# Designing a nanobody against RsfS

The target is the ribosomal silencing factor RsfS from Bacteroidota. Its modelled binding site combines a face of beta strands with neighbouring helices and loops.

Target sequence: MNDKTRTLTDAIVRAMQDKKAARIVSLDLGSLDGSICDTFVICNADSTTQVAAIAAGVEEGTVKELGEKPWRVQGLDNALWVAMDYGDVMVHVFQTEMRDFYRLEELWADAPATEYTSEY

Starting nanobody: EVQLVESGGGVVQPGGSLRLSCAASGFSISDHVVYWYRQAAGIERELIASITPFDTTLYVDSVKGRFTISRDNSENTMYLQMNSLRAEDTGLYYCAAAELGVEEPETYWGQGTLVTVSS

In silico complex, binder last:
């Protein structure tokens, strides 16, 4: 993970922690062979209102701290699963049941992962 | 009625390639998380690849760099391009799809297509 990707990931995690997101995990996917991005940052919340608030907080935090905006955000209309694409980093904010249902974490079970807590 | 139909399986030598197709009817794949699973004899079905409506592609390490998942929304069909095939890739390959943006999503399954890699 390079310094730019690490700096962006750290800002995203701080914003998630500020919004009390649950189960915050960053995954180092190792971008070789033309992979689109190197890092996923994932969290969930129990309500779609909180999912939307976390997504808004992530964008606001990365703009304020780094001047970085996601070039694409999808899923805000019902906020069951919001994806925010920063290029080298992809952010996934799930409603809790949706995170478990889609089983995408099984595809990265062997990837190096860092877990974060929202409590200090 | 919702259906997924896989095709393109067959017998291939190690190092060879196959392209699997999964044709969907009764729904649009553009609104779904799409998966490929495989099942070798005597083993539980294994999720190996996914493509999301956000164009995120994900692979288990054992196929990464060799397999490419893709979709063609105009044909309502998804694909798995399998290159550099190995004997351990032998198995029954299933496609599956789950709708995004609903409160009670369901997963729909195909019937599977057989891939045999043998010398």
């Amino acid at each position: 993970m390079n310094d730019k990707t690490r700096t962006l990931t750290d800002a995203i995690v701080r914003a998630m922690q500020d919004k009390k997101a649950a189960r915050i995990v960053s995954l180092d996917l190792g971008s070789l062979d033309g992979s689109i991005c190197d890092t996923f940052v994932i969290c969930n919340a129990d309500s779609t209102t909180q999912v939307a608030a976390i997504a808004a907080g992530v964008e606001e935090g990365t703009v304020k701290e780094l001047g970085e905006k996601p070039w694409r955000v999808q899923g805000l209309d019902n906020a069951l699963w919001v994806a925010m694409d920063y290029g080298d980093v992809m952010v996934h904010v799930f409603q809790t049941e949706m995170r478990d249902f889609y089983r995408l974490e099984e595809l990265w079970a062997d990837a190096p992962a860092t877990e974060y807590t929202s409590e200090y | 009625e919702v259906q997924l139909v896989e095709s393109g399986g067959g017998v291939v030598q190690p190092g060879g390639s196959l392209r699997l197709s999964c044709a969907a009817s009764g729904f649009s794949i553009s609104d779904h998380v799409v998966y490929w699973y495989r099942q070798a004899a005597g083993i539980e079905r294994e999720l190996i690849a996914s493509i999301t409506p956000f164009d995120t592609t994900l692979y288990v390490d054992s196929v990464k760099g060799r397999f490419t998942i893709s979709r063609d929304n105009s044909e309502n069909t998804m694909y798995l391009q399998m290159n550099s095939l190995r004997a351990e890739d032998t198995g029954l390959y299933y496609c599956a799809a789950a709708e995004l943006g609903v409160e009670e999503p369901e997963t729909y399954w195909g019937q599977g297509t057989l891939v045999t890699v043998s010398s």

Numbering runs sequentially along each chain, without an antibody scheme. Of the nanobody's binding loops, CDR1 meets target W81 and Y102, CDR2 lies across the strands, and CDR3 reaches target N78 and the helical residues M98, F101 and Y102.

Every structure here is predicted, and every effect comes from comparing computed interfaces rather than from measurement. Each round makes substitutions in the template, the best design so far.

## CDR2 and CDR3 across the site

Does the variant with T to F at position 56, Y to I at position 59 and P to R at position 105 bind less well than the template? Yes, less well, by prediction. In the template, T56 rests on target F40, Y59 grazes target L107, and P105 meets target M98 and F101. The variant cannot be placed reliably, and no single substitution can be blamed.

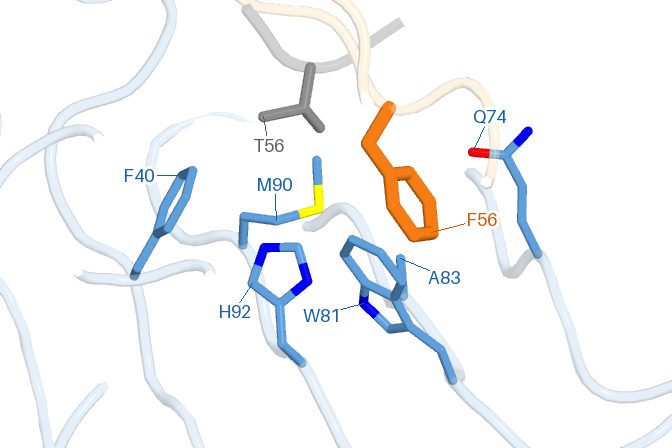
T to F at position 56, with the old side chain gray, the new one orange, and target F40, W81 and M90 among the residues in blue. Throughout, dashed lines are the polar contacts of just the one model drawn; the text counts only contacts that most of the models share.

Is binding impaired by F to H at position 54, V to M at position 102 and T to L at position 107? Yes, predicted binding is impaired. Binder F54 covers target Q74, W81 and A83, while the other two positions hardly reach the target. A more polar ring may suit that patch poorly, but the new contacts are uncertain.

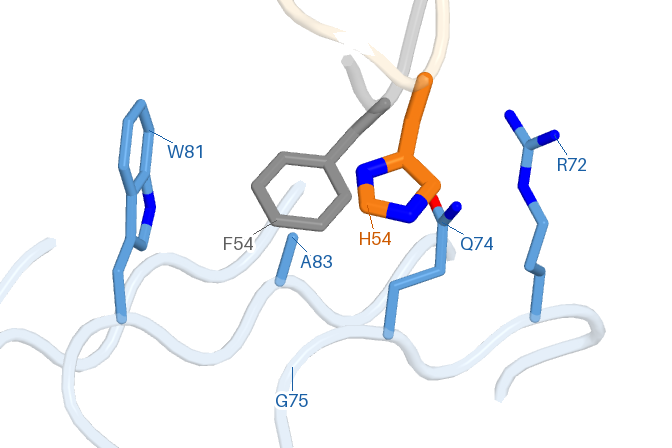
F to H at position 54, overlaid on the template's pose near target Q74, W81 and A83.

Does P to N at position 105 make a stronger binder? No, it is predicted to be weaker. No dependable pose emerges, but the nonpolar target M98 and F101 plausibly prefer proline's ring to a polar amide. Proline may also steady the loop.

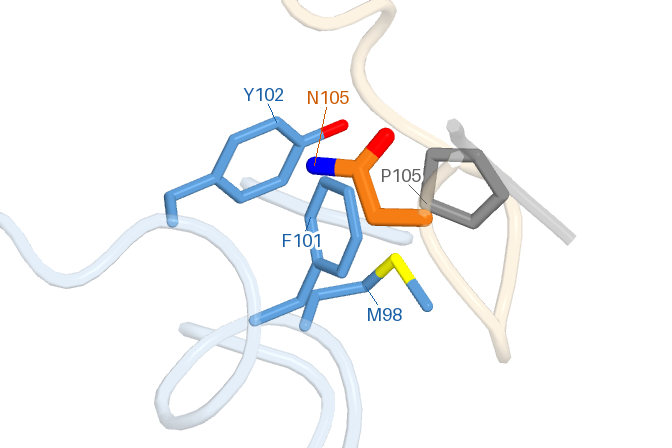
P to N at position 105, overlaid on the template's pose near target M98, F101 and Y102.

Does the variant with L to I at position 100 bind less well? No, it is predicted to bind far better, and it becomes the template. Both side chains lie against target W81 and Y102. Binder P105 gains contact with target Y102, while binder V60 leaves target L107. These small shifts do not explain so large a gain.

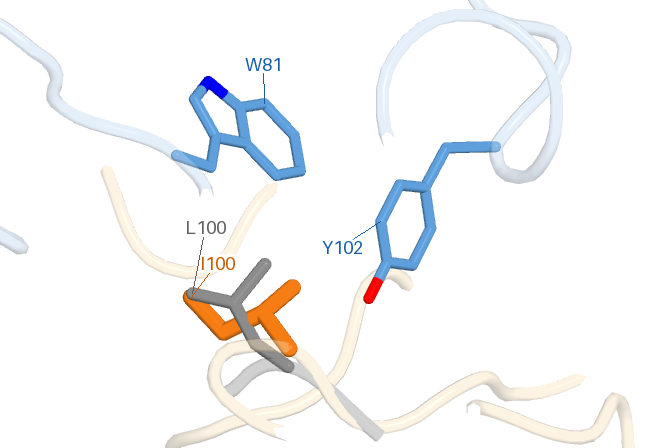
L to I at position 100, beside target W81 and Y102.

## CDR2 on the strands

Is binding impaired by P to L at position 53, F to L at position 54 and T to A at position 56? Yes, severely, in the prediction. Binder P53 has no stable contact, but F54 covers target Q74, W81, A83 and H92, and binder T56 meets target F40. With the variant's placement uncertain, the cause stays open.

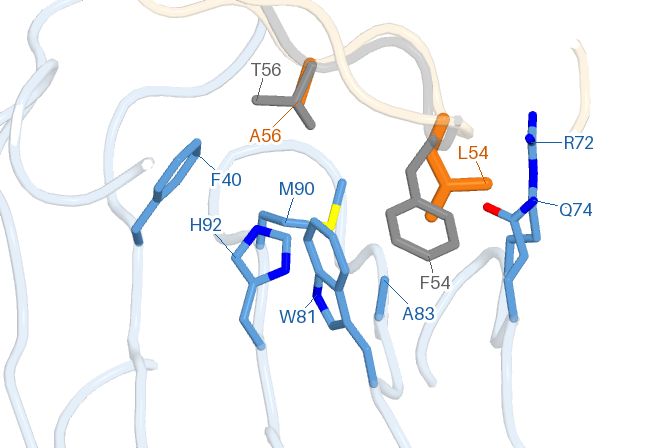
F to L at position 54 and T to A at position 56, overlaid on the template's pose near target F40, Q74 and W81.

Does P to L at position 53 alone make a stronger binder? No, it is predicted to be much weaker, again without a trustworthy pose. Since the proline has no steady target contact to lose, the cost may lie in the shape of the loop.

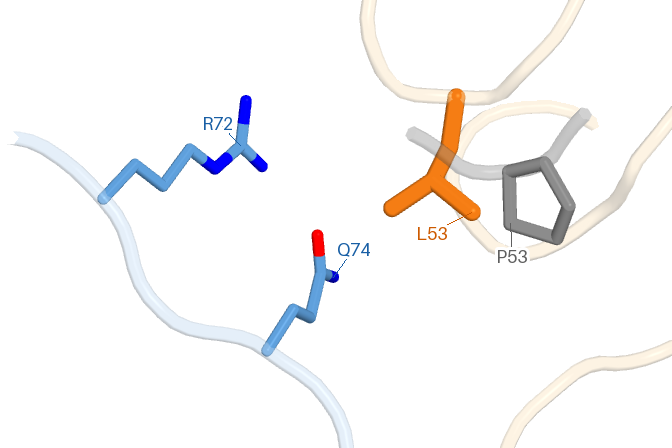
P to L at position 53, near target R72 and Q74.

Does the variant with T to I at position 52 and P to L at position 53 bind less well? No, modelled binding is better, and both substitutions enter the template. Where T52 touches only target W81, I52 also reaches target F40 and L104. Binder L53 settles on target Q74, W81 and A83, and binder F54 shifts from target W81 toward R72, V73 and D85. Only I52 separates this variant from the previous one, so it apparently lets the loop accommodate L53.

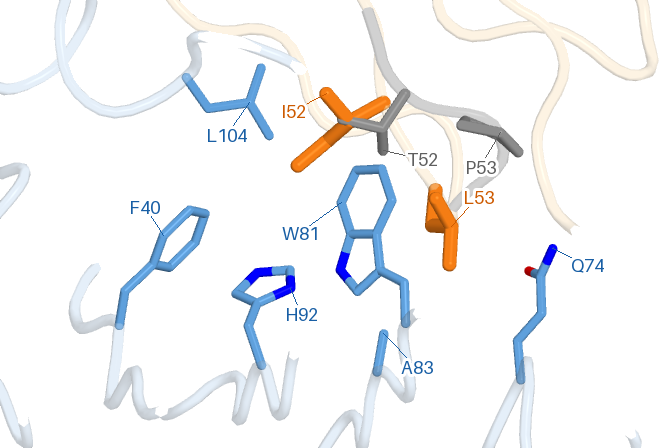
T to I at position 52 and P to L at position 53, with target F40, Q74, W81, A83 and L104.

## Around the helices and strands

Is binding impaired by Y to H at position 59 and P to M at position 105? Yes, computed binding is impaired. Position 59 stays marginal, while M105 keeps target M98 and F101 and adds E97. The wider reach brings no net benefit, which fits a role for proline in shaping CDR3.

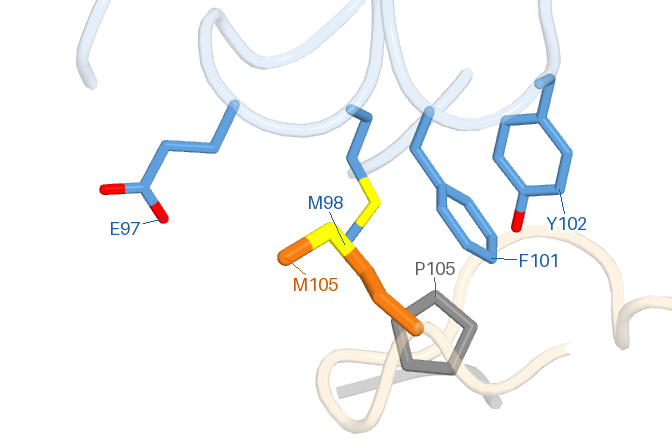
P to M at position 105, with target E97, M98, F101 and Y102.

Do Y to R at position 35, F to Y at position 54 and Y to S at position 59 make a stronger binder? No, a weaker one is predicted. R35 keeps the hydrogen bond to the backbone of target Y102, Y54 adds one to that of target Q74, and position 59 still skims target L107. However, binder Y37 loses its bond to target R103, and binder I52 and L53 lose some packing, which may outweigh the gain.

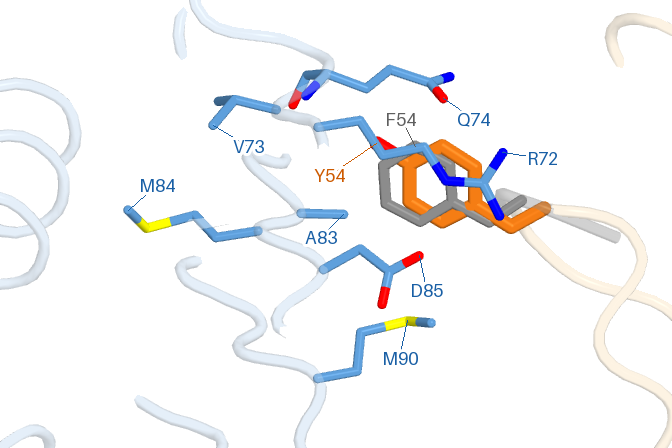
F to Y at position 54, with target R72, Q74, D85 and M90.

Does the variant with S to V at position 50 bind less well? No, about as well, by prediction, so the template keeps serine. Valine firms up a glancing contact with target L104 and L107, but binder V60 loses target L107, perhaps cancelling the benefit.

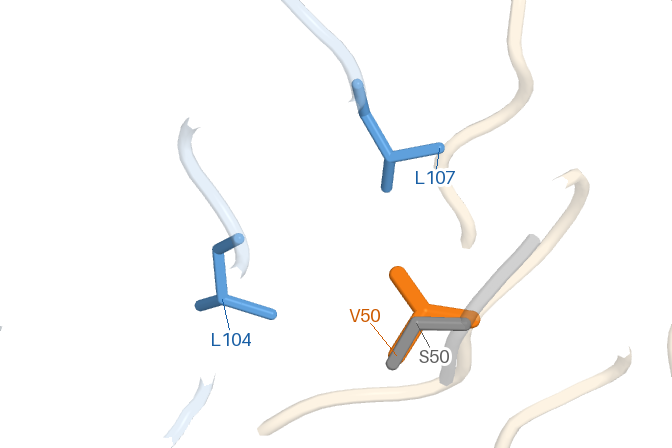
S to V at position 50, beside target L104 and L107.

Is binding impaired by F to L at position 54, I to L at position 100 and G to F at position 101? Not at all; predicted binding is enhanced, and all three join the template. L54 keeps most of the ring's contacts, and its backbone hydrogen-bonds to target R72 and Q74. I100 only brushes target Y102 by this stage, whereas leucine rests on target W81 and Y102. Binder F101 retains the backbone bond to target N78 and adds packing against target Q74 and G75. The credit cannot be divided among them.

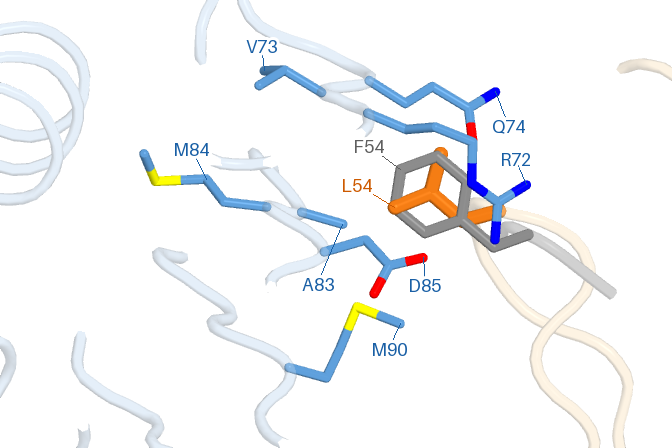
F to L at position 54, with target R72, Q74, A83, D85 and M90.

## Target W81, Y102 and their surroundings

Does A to L at position 98 make a stronger binder? No, it is modelled as weaker. Leucine adds target F101 to alanine's contact with Y102, but binder Y37 loses both its hydrogen bond and its packing with target R103. The extra bulk may disturb the neighbouring fit.

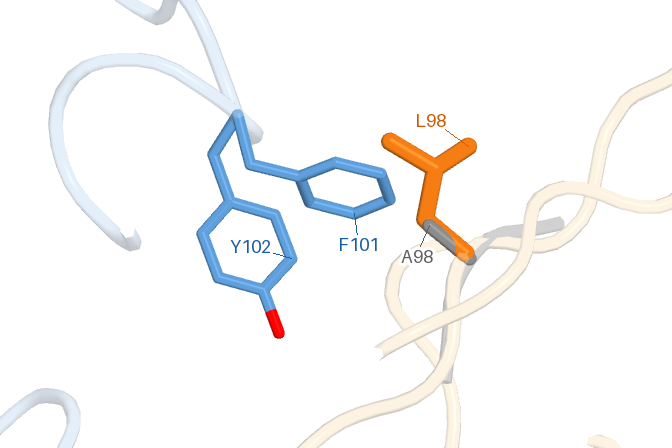
A to L at position 98, beside target F101 and Y102.

Does the variant with S to M at position 50 and A to W at position 98 bind less well? Yes, far less well, by prediction. M50 leans on target L107, and W98 spreads from target Y102 to F101 and R103. Binder Y37 loses packing with target R103, as does binder L54 with target D85 and M90. Crowding at position 98 is again plausible, though methionine may contribute.

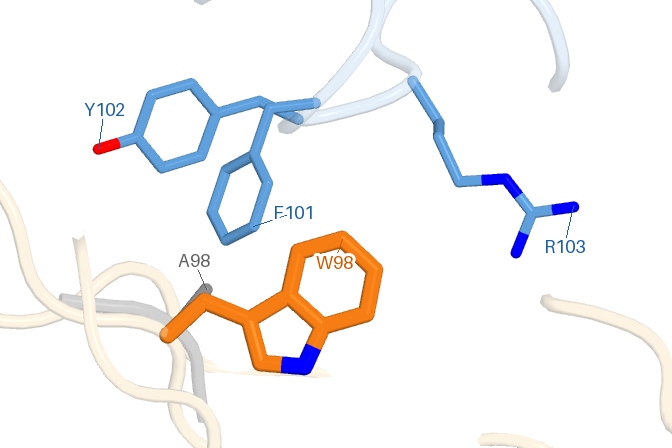
A to W at position 98, with target F101, Y102 and R103.

Is binding impaired by F to H at position 101? No, predicted binding is essentially preserved, and the template is unchanged. Histidine trades packing on target Q74 and G75 for packing on N78. The backbone bond to target N78 survives, which may explain the tolerance.

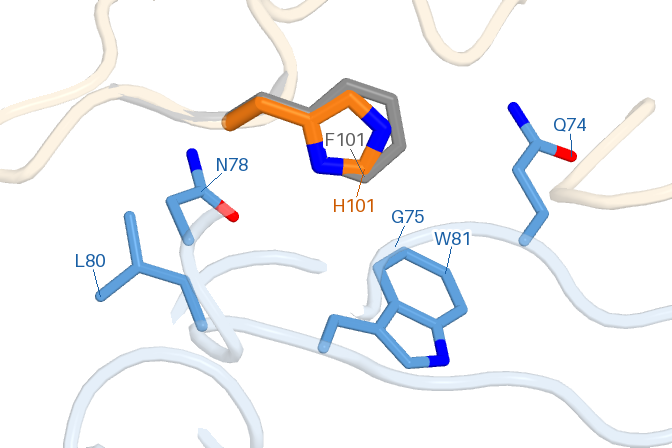
F to H at position 101, with target Q74, G75 and N78.

Does V to Y at position 33 make a stronger binder? No, a far weaker one is predicted. Tyrosine still meets target W81 and Y102, but binder Y35 and Y37 lose their hydrogen bonds to target Y102 and R103, respectively. The larger ring probably holds these neighbours away from the target.

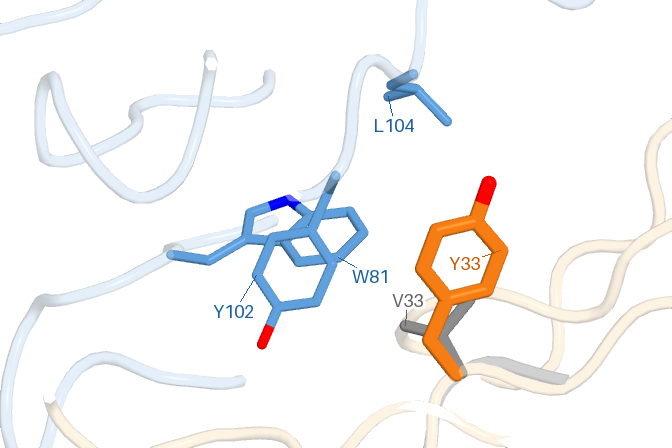
V to Y at position 33, with target W81, Y102 and L104.

Does the variant with L to Y at position 53 and L to M at position 100 bind less well? Yes, much less well in the model. Y53 adds a hydrogen bond to target Q74 and reaches target M90 and H92, but M100 gives up target Y102. Binder I52 also leaves target W81, and binder L54 loses its backbone bond to target Q74. The new contacts seem a poor exchange for the old.

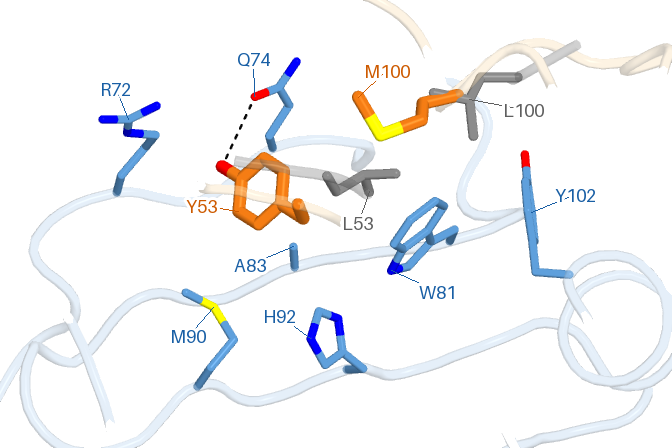
L to Y at position 53 and L to M at position 100, with target Q74, W81, M90, H92 and Y102.

Is binding impaired by A to G at position 98, E to D at position 99 and E to D at position 103? Yes, predicted binding is greatly impaired. Position 98 loses its packing on target Y102, position 99 its backbone bond to that residue, and position 103 its contact with target L80. Each side chain is shorter, and any of these losses could matter.

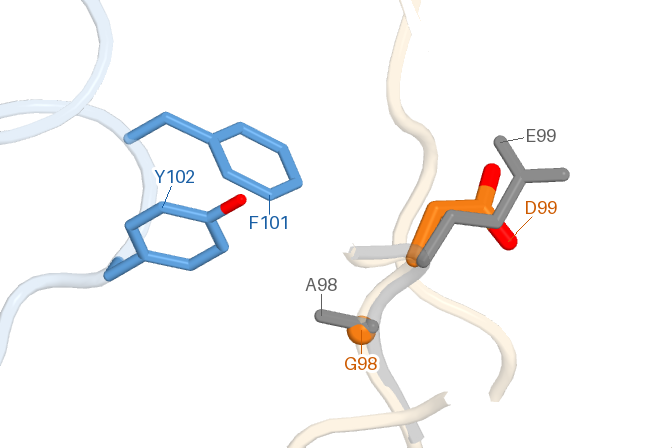
A to G at position 98 and E to D at position 99, near target F101 and Y102.

Do L to D at position 58 and F to M at position 101 make a stronger binder? No, it is expected to be weaker. D58 keeps target F40 and W108, hydrogen-bonding to the latter, but loses target L107. M101 leaves target Q74 while retaining the backbone bond to target N78. A charge in a hydrophobic patch is the likelier cost, although neither substitution is tested alone.

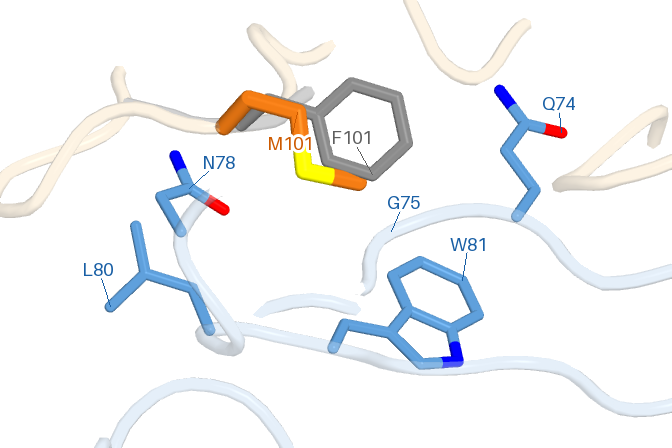
F to M at position 101, with target Q74, G75 and N78.

## The whole interface

The best design is predicted to bind far better than the start, with a confidently modelled interface. It carries T to I at position 52, P to L at position 53, F to L at position 54 and G to F at position 101. Position 100 is back to leucine.

Final nanobody: EVQLVESGGGVVQPGGSLRLSCAASGFSISDHVVYWYRQAAGIERELIASIILLDTTLYVDSVKGRFTISRDNSENTMYLQMNSLRAEDTGLYYCAAAELFVEEPETYWGQGTLVTVSS

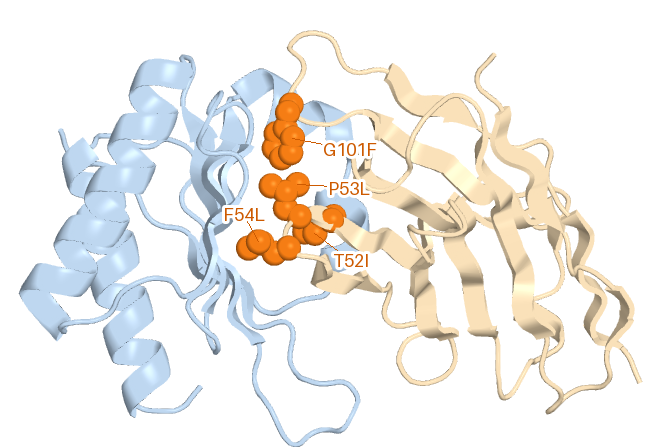
The final complex, with the target pale blue, the binder pale orange and the side chains that differ from the start as orange spheres.

The predictions favor aliphatic side chains at binder positions 52 to 54, covering the target strands around Q74, W81 and A83, with L53 accompanied by I52. They also favor keeping binder L58 against target F40, L107 and W108.

Around target Y102, they favor compact binder residues V33 and A98, leucine or isoleucine at position 100 depending on its neighbours, and the existing E99 and P105. Binder position 101 accepts phenylalanine or histidine, both of which keep its backbone bond to target N78.

They argue against bulk at positions 33 and 98 and, less directly, against a charge at position 58 or trimming several CDR3 side chains together. Added contacts tend not to pay when they cost the hydrogen bonds from binder Y35 and Y37 to target Y102 and R103.